Scientist: Which part of the enzyme does the binder cover?

Colleague: One compact patch, mostly loops plus a short stretch of helix. It offers an exposed tryptophan, a proline and glutamines, with acidic residues beside them. The target is the MBL fold metallo-hydrolase from Trueperella pecoris, possibly one domain of it, and the binder is a nanobody. Both the structures and the verdicts we discuss are computed predictions; nobody has measured them.

Scientist: Here are the starting sequences, numbered straight along each chain.

Target: MYGIGVYVVGPWQANCYVLSATGSVIIDPGAEPEVLLKALGGRNLEGILLTHCHSDHIGAVNELVAATGAPVYIGLHDAEGARDPRLSGFFEEGSSYAVNDFAAEWGDGHVFDWTGGTLEVIATPGHTPGSVCFLDRKNSVIYTGDTLFADGIGSTQYARASRTDLVKSLKKLGALPEELRILPGHGMSSTLRIEKLRNPYLI

Starting nanobody: QVQLVETGGGLVQPGGSLRLSCTASGFEFGLNDMTWYRQAPGKQRELVAVIFSYGGSKNYTDSVRGRFTISRDNTKNMVYLQMNSLKPEDTAVYYCNVKGSSSWGQGTQVTVSS

Co-folded model of the target and the binder:
């Protein structure tokens, strides 16, 4: 089992996950790049994985790339949103920050291998068109971004959001093994078992 | 359609208090993070406070931390901003919003006389 460091970053208090084995993977580096670089501890950064394109999940990508050269990955339909401050939300924050270059844009079922194991991409559109979850099936962990939270779900008030798609995506997640530990984009961790029993949007 | 109506502004002396209210409609209130922004003349609109839908946590811009309190009532679709120890630099039009929406209400004027 690789180590999982959780870093709550930025004014929106997004969860950034730093996965550590021989190398490292970072999921959703939303802010505070110097804190995140220190967390790497000199390990090679094998990938920056984005669950979706919103500002609070991507806001340190460029600084990490400049320092490490790491490849950046995003869900197929969210690259457009990451490139456009009006779609990512940076514009409303008074910023022109954008992430323009991606090593790949991943579709449903893509498999990412790194020194700590394997992460499977599950397309879960709704919060954004290209929202994905990253599933570690071997270690029973799923990184759900802003699709599923402890006792909640992602907002669909964003311009390109779809409540219909979110509902379909939540049904897809509900069919996964119930022992999965949920590591969301905001807030506390949970399990799929708990959320299926108690989350009003999964009952 | 998102609709937001801010009330509770007014003229107050430095050190005084005001409580702003926001009535929200046109979306699933309990699923959404709610915010307060403010805009002083000639300045960009700035985030003041957020109250999250998940876990009920809150965050504030540094200049108001410890003086302002955001809260919500999901049964009434209302958001509040309790503003204490007001300073002249708090003078602005205050807007509530739902995170992710570009629709804005008319706001409510807060004036702290020097």
């Amino acid at each position: 089992m690789y180590g999982i460091g959780v870093y709550v970053v930025g004014p929106w208090q997004a969860n950034c996950y730093v996965l550590s084995a021989t190398g490292s993977v970072i999921i959703d580096p939303g802010a505070e790049p110097e804190v995140l670089l220190k967390a790497l501890g000199g390990r090679n950064l094998e990938g920056i994985l984005l669950t979706h394109c919103h500002s609070d999940h991507i806001g340190a990508v460029n600084e990490l790339v400049a320092a490490t050269g790491a490849p950046v990955y995003i869900g197929l339909h969210d690259a457009e949103g990451a490139r456009d401050p009006r779609l990512s939300g940076f514009f409303e924050e008074g910023s022109s920050y954008a992430v323009n270059d991606f090593a790949a844009e991943w579709g449903d079922g893509h498999v990412f291998d790194w020194t700590g194991g394997t992460l499977e991409v599950i397309a879960t559109p709704g919060h954004t068109p290209g929202s994905v979850c990253f599933l570690d099936r071997k270690n029973s962990v799923i990184y759900t971004g802003d699709t599923l939270f402890a006792d909640g779900i992602g907002s669909t008030q964003y311009a390109r959001a779809s409540r219909t798609d979110l509902v379909k995506s939540l049904k897809k997640l509900g069919a996964l093994p119930e022992e999965l530990r949920i590591l969301p984009g905001h807030g506390m961790s949970s399990t799929l078992r708990i959320e299926k029993l108690r989350n009003p949007y999964l009952i | 359609q998102v609709q937001l109506v801010e009330t509770g502004g007014g003229l107050v002396q430095p050190g005084g208090s005001l409580r702003l209210s926001c009535t929200a409609s046109g979306f699933e209130f309990g699923l959404n993070d709610m915010t307060w922004y403010r805009q002083a003349p000639g300045k960009q609109r700035e985030l003041v406070a957020v109250i999250f839908s998940y876990g009920g946590s809150k965050n504030y811009t540094d200049s108001v931390r410890g003086r302002f309190t955001i809260s919500r009532d999901n049964t009434k679709n209302m958001v509040y901003l309790q503003m204490n120890s007001l300073k002249p630099e708090d003078t602005a039009v205050y807007y509530c919003n739902v995170k992710g929406s570009s629709s804005w209400g008319q706001g409510t004027q807060v004036t702290v006389s020097s």

Colleague: On the target, the patch centres on Trp12, with Pro11 and Gln13 beside it, Asp56 and Glu92 on one side, and Ser155 and Gln157 on another. In the binder, Thr35, Leu47, Val50, Phe52 and Lys99 all pack against target Trp12. This starting design is our first reference.

Scientist: Take two CDR1 changes together, E28G and L31A. How does that mutant fare?

Colleague: The modelled interaction gets weaker, so the reference stays. In the reference, Glu28 forms a salt bridge with target Arg163, and Leu31 packs against Ile153 and Tyr201. The mutant isn't placed confidently, so its new contacts can't be read. A likely reason is that glycine has no charge to offer Arg163 and alanine has less nonpolar surface, but the two losses can't be separated.

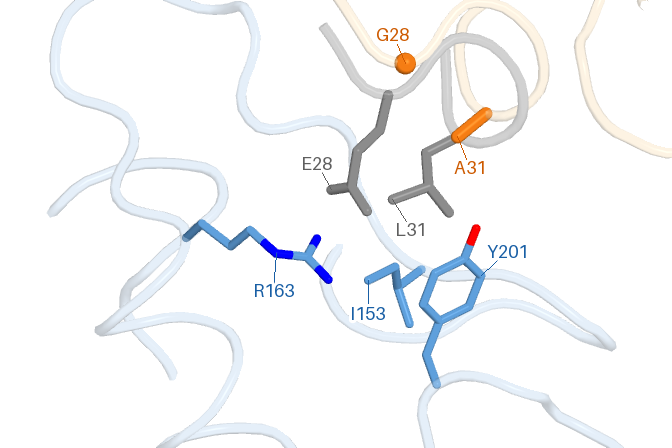
Close-up of L31A and E28G, with the old side chains gray, the new ones orange and target residues Ile153, Arg163 and Tyr201 blue. Only one of the repeated predictions is pictured each time, with dashes for its possible hydrogen bonds; only those that persist from model to model count as bonds in the text.

Scientist: Next, F52V in CDR2 with K99Y in CDR3?

Colleague: This mutant's modelled interaction gets much weaker, and the reference is kept. Phe52 packs on target Trp12 and Gln13; Lys99 packs on Trp12 and pairs its positive charge with Asp56. No reliable placement comes back for Val52 or Tyr99. Tyrosine carries no positive charge for Asp56, which probably contributes, though valine's smaller side chain may matter too.

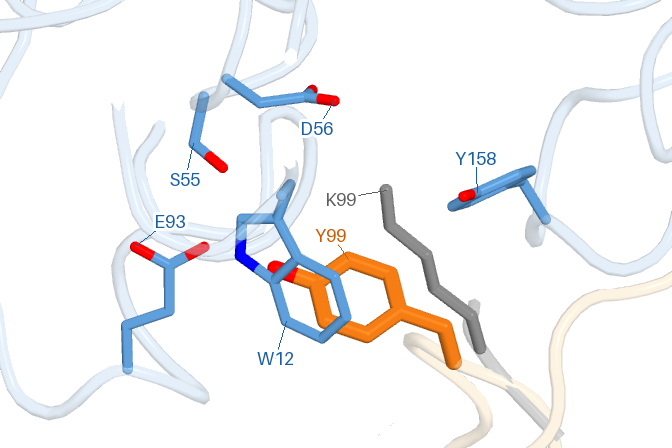
Close-up of K99Y, laid onto the earlier design's pose, with target residues Trp12, Ser55, Asp56, Glu93 and Tyr158.

Scientist: What about E28D in CDR1 and N59S in CDR2?

Colleague: Weaker again in the model, and the reference doesn't move. Glu28 holds the salt bridge to Arg163, while the Asn59 side chain hydrogen-bonds to the backbone of target Pro11 and packs on Gln13. The model is unsure where the mutant sits. Aspartate keeps the charge and serine stays polar, but both are shorter, so reduced reach is a plausible cause.

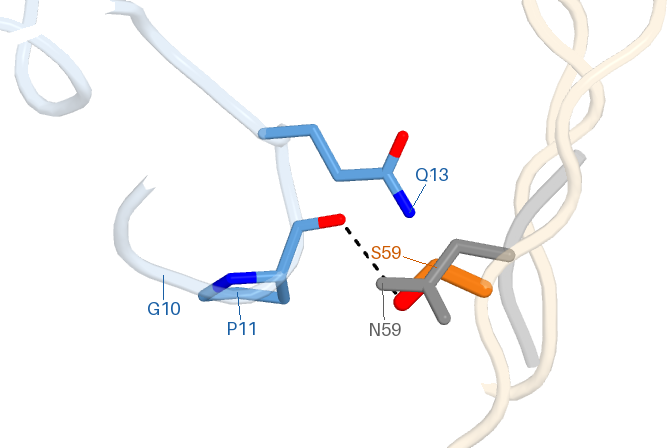
Close-up of N59S, with target residues Gly10, Pro11 and Gln13.

Scientist: And T35V in CDR1 alongside N59D in CDR2?

Colleague: The modelled interaction gets much weaker, leaving the reference as it was. Thr35 packs on target Trp12, and Asn59 has the Pro11 and Gln13 contacts just described. Neither replacement can be located with confidence. Aspartate is about the size of asparagine but brings a negative charge, which may be what suits this spot poorly; the part played by Val35 is unknown.

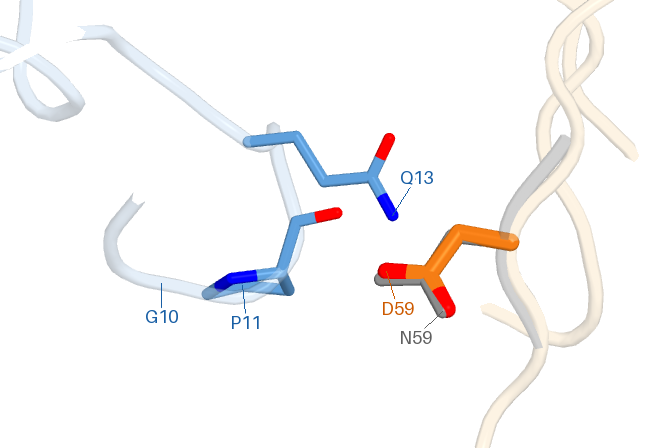
Close-up of N59D, laid onto the earlier design's pose, with target residues Gly10, Pro11 and Gln13.

Scientist: Now L31M in CDR1 with N59A in CDR2.

Colleague: That mutant is also predicted to interact more weakly, so we keep the reference. Leu31 packs on Ile153 and Tyr201, and methionine is likewise nonpolar, so it offers no obvious explanation. Alanine at 59 cannot make a side-chain hydrogen bond to the Pro11 backbone, which probably costs something. With no dependable pose, that remains an inference.

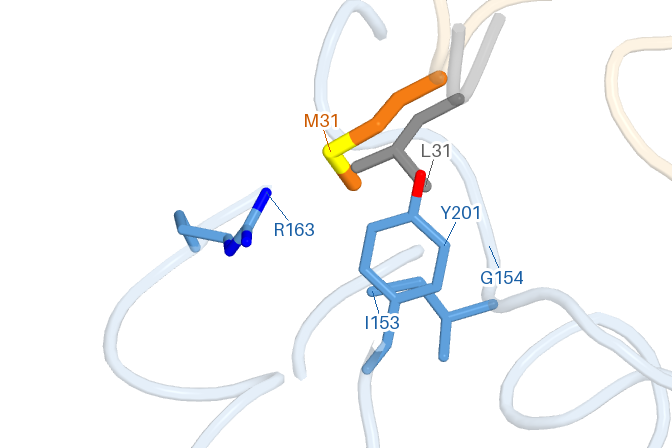
Close-up of L31M, with target residues Ile153, Gly154, Arg163 and Tyr201.

Scientist: Suppose the changes are E28F in CDR1 and F52Y in CDR2?

Colleague: A large drop: the modelled interaction gets much weaker, and the reference stands. Phe28 has no charge to pair with Arg163, where Glu28 has a salt bridge. Tyr52 keeps an aromatic ring but adds a polar hydroxyl at a position that packs on Trp12 and Gln13. The mutant's pose is too uncertain to show which change does the harm.

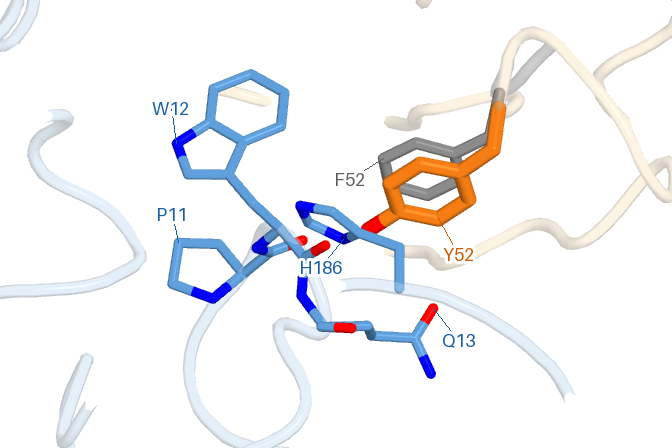
Close-up of F52Y, with target residues Pro11, Trp12, Gln13 and His186.

Scientist: Then two CDR3 changes, K99R and S101K?

Colleague: Here the modelled interaction gets stronger, and this mutant becomes the reference. Arg99 keeps what Lys99 had, packing on Trp12 and a salt bridge with Asp56. The visible difference is at 101: Ser101 only grazes target Gln157, whereas Lys101 packs on it and hydrogen-bonds to its backbone. Asn32 also gains packing on Gln157. Lysine's longer side chain probably helps, but the changes aren't tested apart.

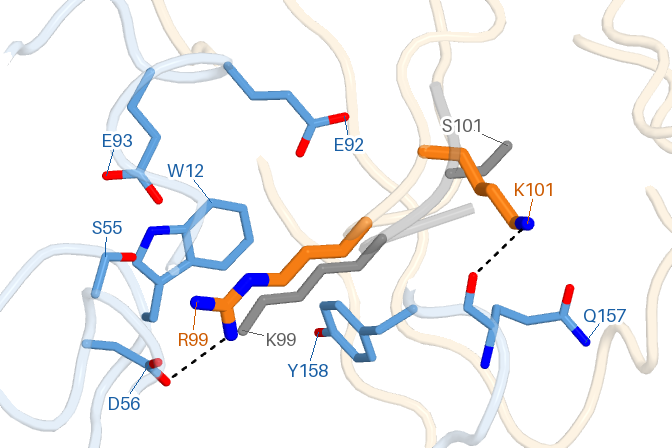
Close-up of K99R and S101K, with target residues Trp12, Ser55, Asp56, Glu92, Glu93, Gln157 and Tyr158.

Scientist: On that reference, N32Q in CDR1 plus V98A in CDR3?

Colleague: Stronger in the model, so this one is carried forward as the new reference. Asn32 hydrogen-bonds to Ser155 and packs on Gln157; Gln32, with the same amide on a longer side chain, hydrogen-bonds to Gln157 instead. Val98 has no steady contact, and Ala98 has only a marginal one with Glu92.

Elsewhere the contacts are traded. Phe27 and Leu31 lose their packing, while the Glu28 backbone bonds to Gln157, Leu47 reaches Pro11 and Asn97 bonds to Glu92. The gain may come from that wider rearrangement, and neither change can claim it alone.

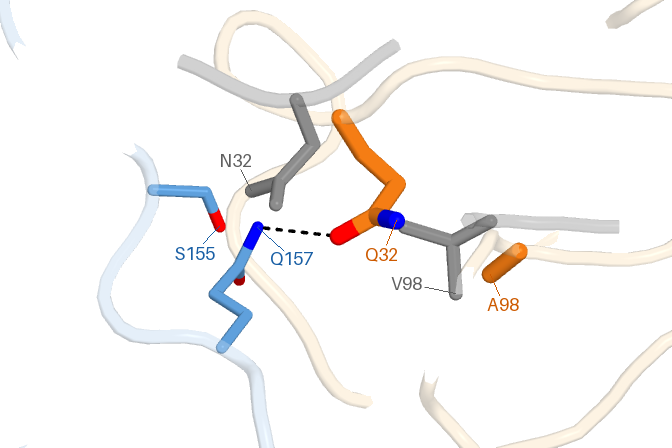
Close-up of N32Q and V98A, with target residues Ser155 and Gln157.

Scientist: How about F52W in CDR2 and G100L in CDR3?

Colleague: The modelled interaction gets weaker, and the reference is retained. Oddly, the contacts look fuller. Trp52 still packs on Trp12 and Gln13, and Leu100 keeps the backbone hydrogen bond to Glu92 while adding packing on His54, Gly89 and Tyr158. Arg99 even gains a hydrogen bond to Ser55. The contacts don't explain this result.

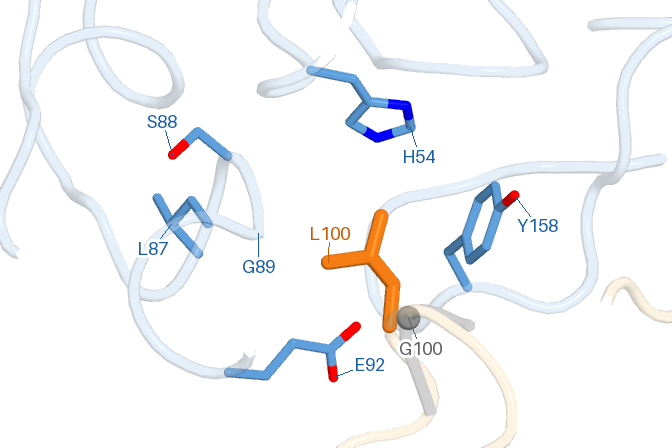
Close-up of G100L, with target residues His54, Leu87, Ser88, Gly89, Glu92 and Tyr158.

Scientist: Try Y54T in CDR2 with R99K in CDR3.

Colleague: Much weaker in the model, and the reference remains. Tyr54 packs on and hydrogen-bonds to target His186; Arg99 packs on Trp12 and pairs with Asp56. Lysine preserves the positive charge, and it made both of those contacts in the starting design, so charge alone can't account for the drop. Threonine's loss of the aromatic ring may matter, but the mutant has no trustworthy pose to check.

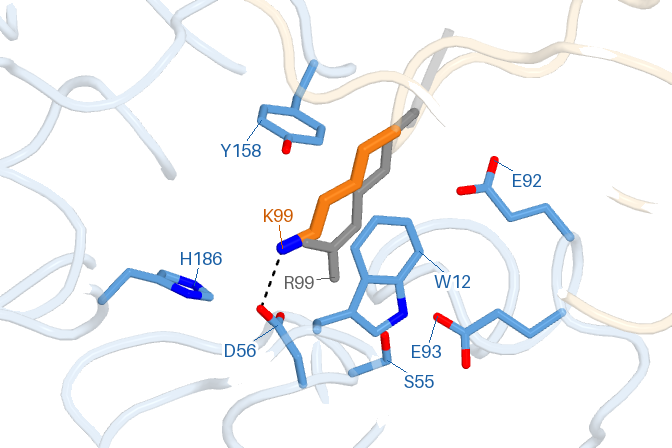
Close-up of R99K, with target residues Trp12, Ser55, Asp56, Glu92, Glu93, Tyr158 and His186.

Scientist: What do N59K in CDR2 and A98N in CDR3 do?

Colleague: They leave the modelled interaction much weaker, so the reference is unchanged. Asn59 is still bonded to the Pro11 backbone and packed on Gln13, while Ala98 hardly meets Glu92. Lysine is longer and charged, and probably fits Asn59's place poorly. The new contacts are unresolved, and Asn98 could share the blame.

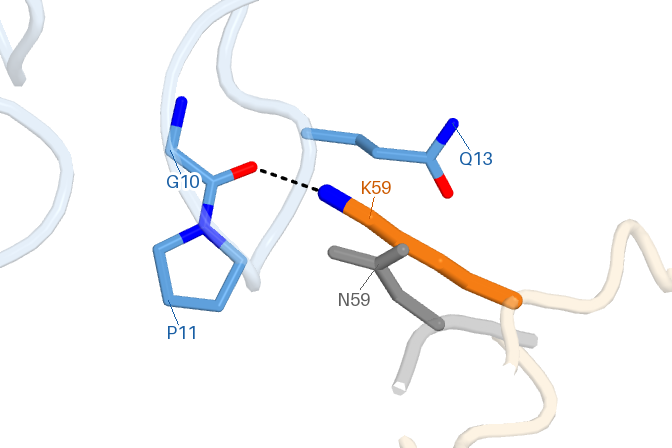
Close-up of N59K, with target residues Gly10, Pro11 and Gln13.

Scientist: Two neighbours in CDR3 next: R99Y and G100H.

Colleague: The modelled interaction gets much weaker, and we stay with the reference. Tyr99 lacks the positive charge that Arg99 brings to Asp56, which is the likeliest problem. Gly100 bonds to Glu92 through its backbone, and whether His100 keeps that bond can't be seen, because the model doesn't settle on a position.

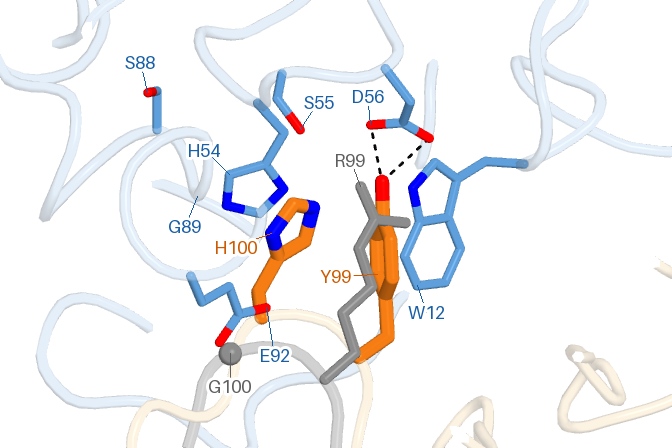
Close-up of R99Y and G100H, with target residues Trp12, His54, Ser55, Asp56, Ser88, Gly89 and Glu92.

Scientist: And Y54Q in CDR2 with R99D in CDR3?

Colleague: Again the modelled interaction gets much weaker; the reference holds. Asp99 would put a negative charge where Arg99 pairs with the negative Asp56, so repulsion is a reasonable inference. Gln54 also gives up the aromatic ring that packs on His186. No firm pose emerges to weigh one against the other.

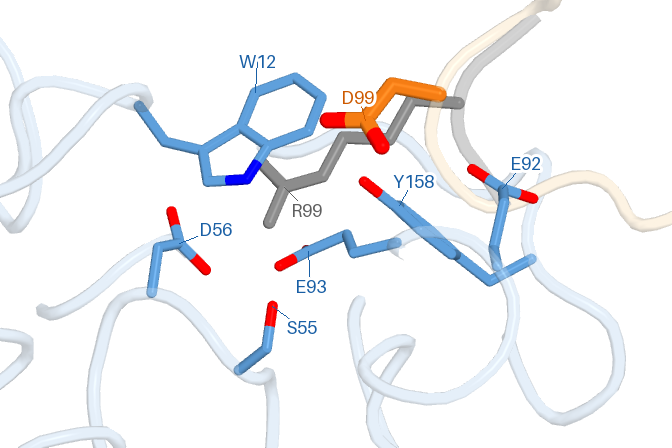
Close-up of R99D, laid onto the earlier design's pose, with target residues Trp12, Ser55, Asp56, Glu92, Glu93 and Tyr158.

Scientist: Now L31G in CDR1 and Y54F in CDR2.

Colleague: Stronger in the model, and this mutant takes over as the reference. Leu31 has only slight contacts by now, with Ser155, Gln157, Arg163 and Tyr201; Gly31 keeps faint ones with the first two. Tyr54 loses its hydrogen bond and packing on His186, and Phe54 has no steady contact at all. So the contacts don't explain the gain, though they suggest the His186 bond is dispensable.

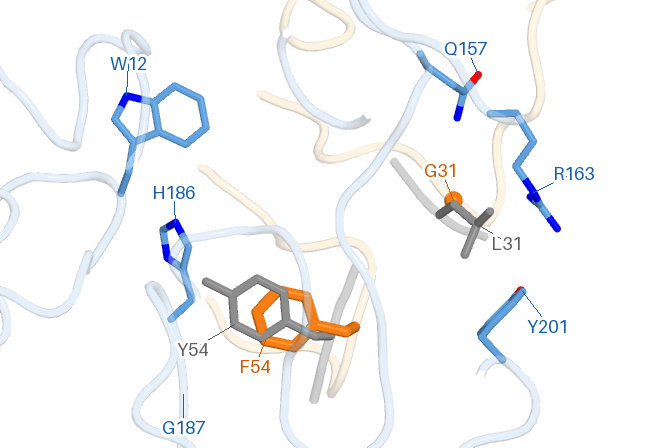
Close-up of Y54F and L31G, with target residues Trp12, Gln157, Arg163, His186, Gly187 and Tyr201.

Scientist: With that as the reference, R99K and S102L, both in CDR3?

Colleague: The modelled interaction gets much weaker, and the reference is kept. Arg99 has its usual contacts with Trp12 and Asp56, and Ser102 hydrogen-bonds to Glu92 through its backbone. Lysine keeps the charge, so the bulkier, nonpolar leucine is a suspect, but without a confident pose the cause stays open.

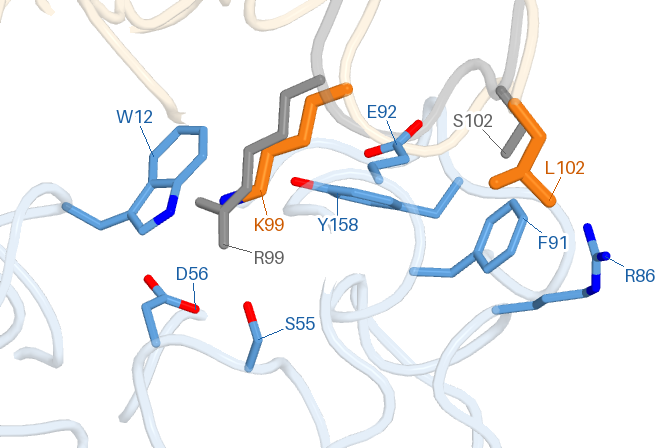
Close-up of R99K and S102L, with target residues Trp12, Ser55, Asp56, Arg86, Phe91, Glu92 and Tyr158.

Scientist: Which design is the overall best, then?

Colleague: The one carrying L31G, N32Q, Y54F, V98A, K99R and S101K. Its modelled interaction is much stronger than the starting design's, and its predicted interface is held with moderate confidence.

Final nanobody: QVQLVETGGGLVQPGGSLRLSCTASGFEFGGQDMTWYRQAPGKQRELVAVIFSFGGSKNYTDSVRGRFTISRDNTKNMVYLQMNSLKPEDTAVYYCNARGKSSWGQGTQVTVSS

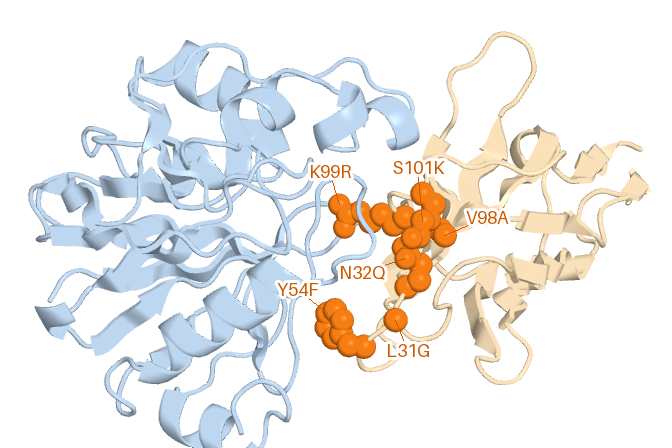
The whole final complex, target pale blue and binder pale orange, with the side chains that differ from the start as orange spheres.

Scientist: What does this target want from a binder?

Colleague: The predictions favor a nonpolar cradle around target Trp12, built by Thr35, Leu47, Val50 and Phe52. At 52, phenylalanine is the safest choice: valine, tyrosine and tryptophan all appear in weaker mutants, each with a partner change.

Position 99 wants a positive charge facing Asp56. Tyrosine and aspartate there go with large losses. Arginine is in the best design, but lysine served in the start, and its later failures came with other changes, so arginine's advantage is unproven.

Position 59 favors asparagine, bonding to the Pro11 backbone and packing on Gln13. Serine, aspartate, alanine and lysine all come out weaker, though never tested alone.

Around Gln157, long polar side chains look useful: Gln32 and Lys101. Along Glu92, the backbones of Gly100 and Ser102 do the bonding, with Asn97 and Trp104 packing alongside; bulkier residues at 100 or 102 appear only in weaker mutants.

Glu28 is best left alone, although its salt bridge gives way to a backbone bond in the final model. Positions 31 and 54 need little contact: glycine and phenylalanine are accepted there together. The main things to avoid are losing the positive charge at 99 and replacing Asn59. And a longer contact list isn't proof of a better binder, as F52W with G100L shows.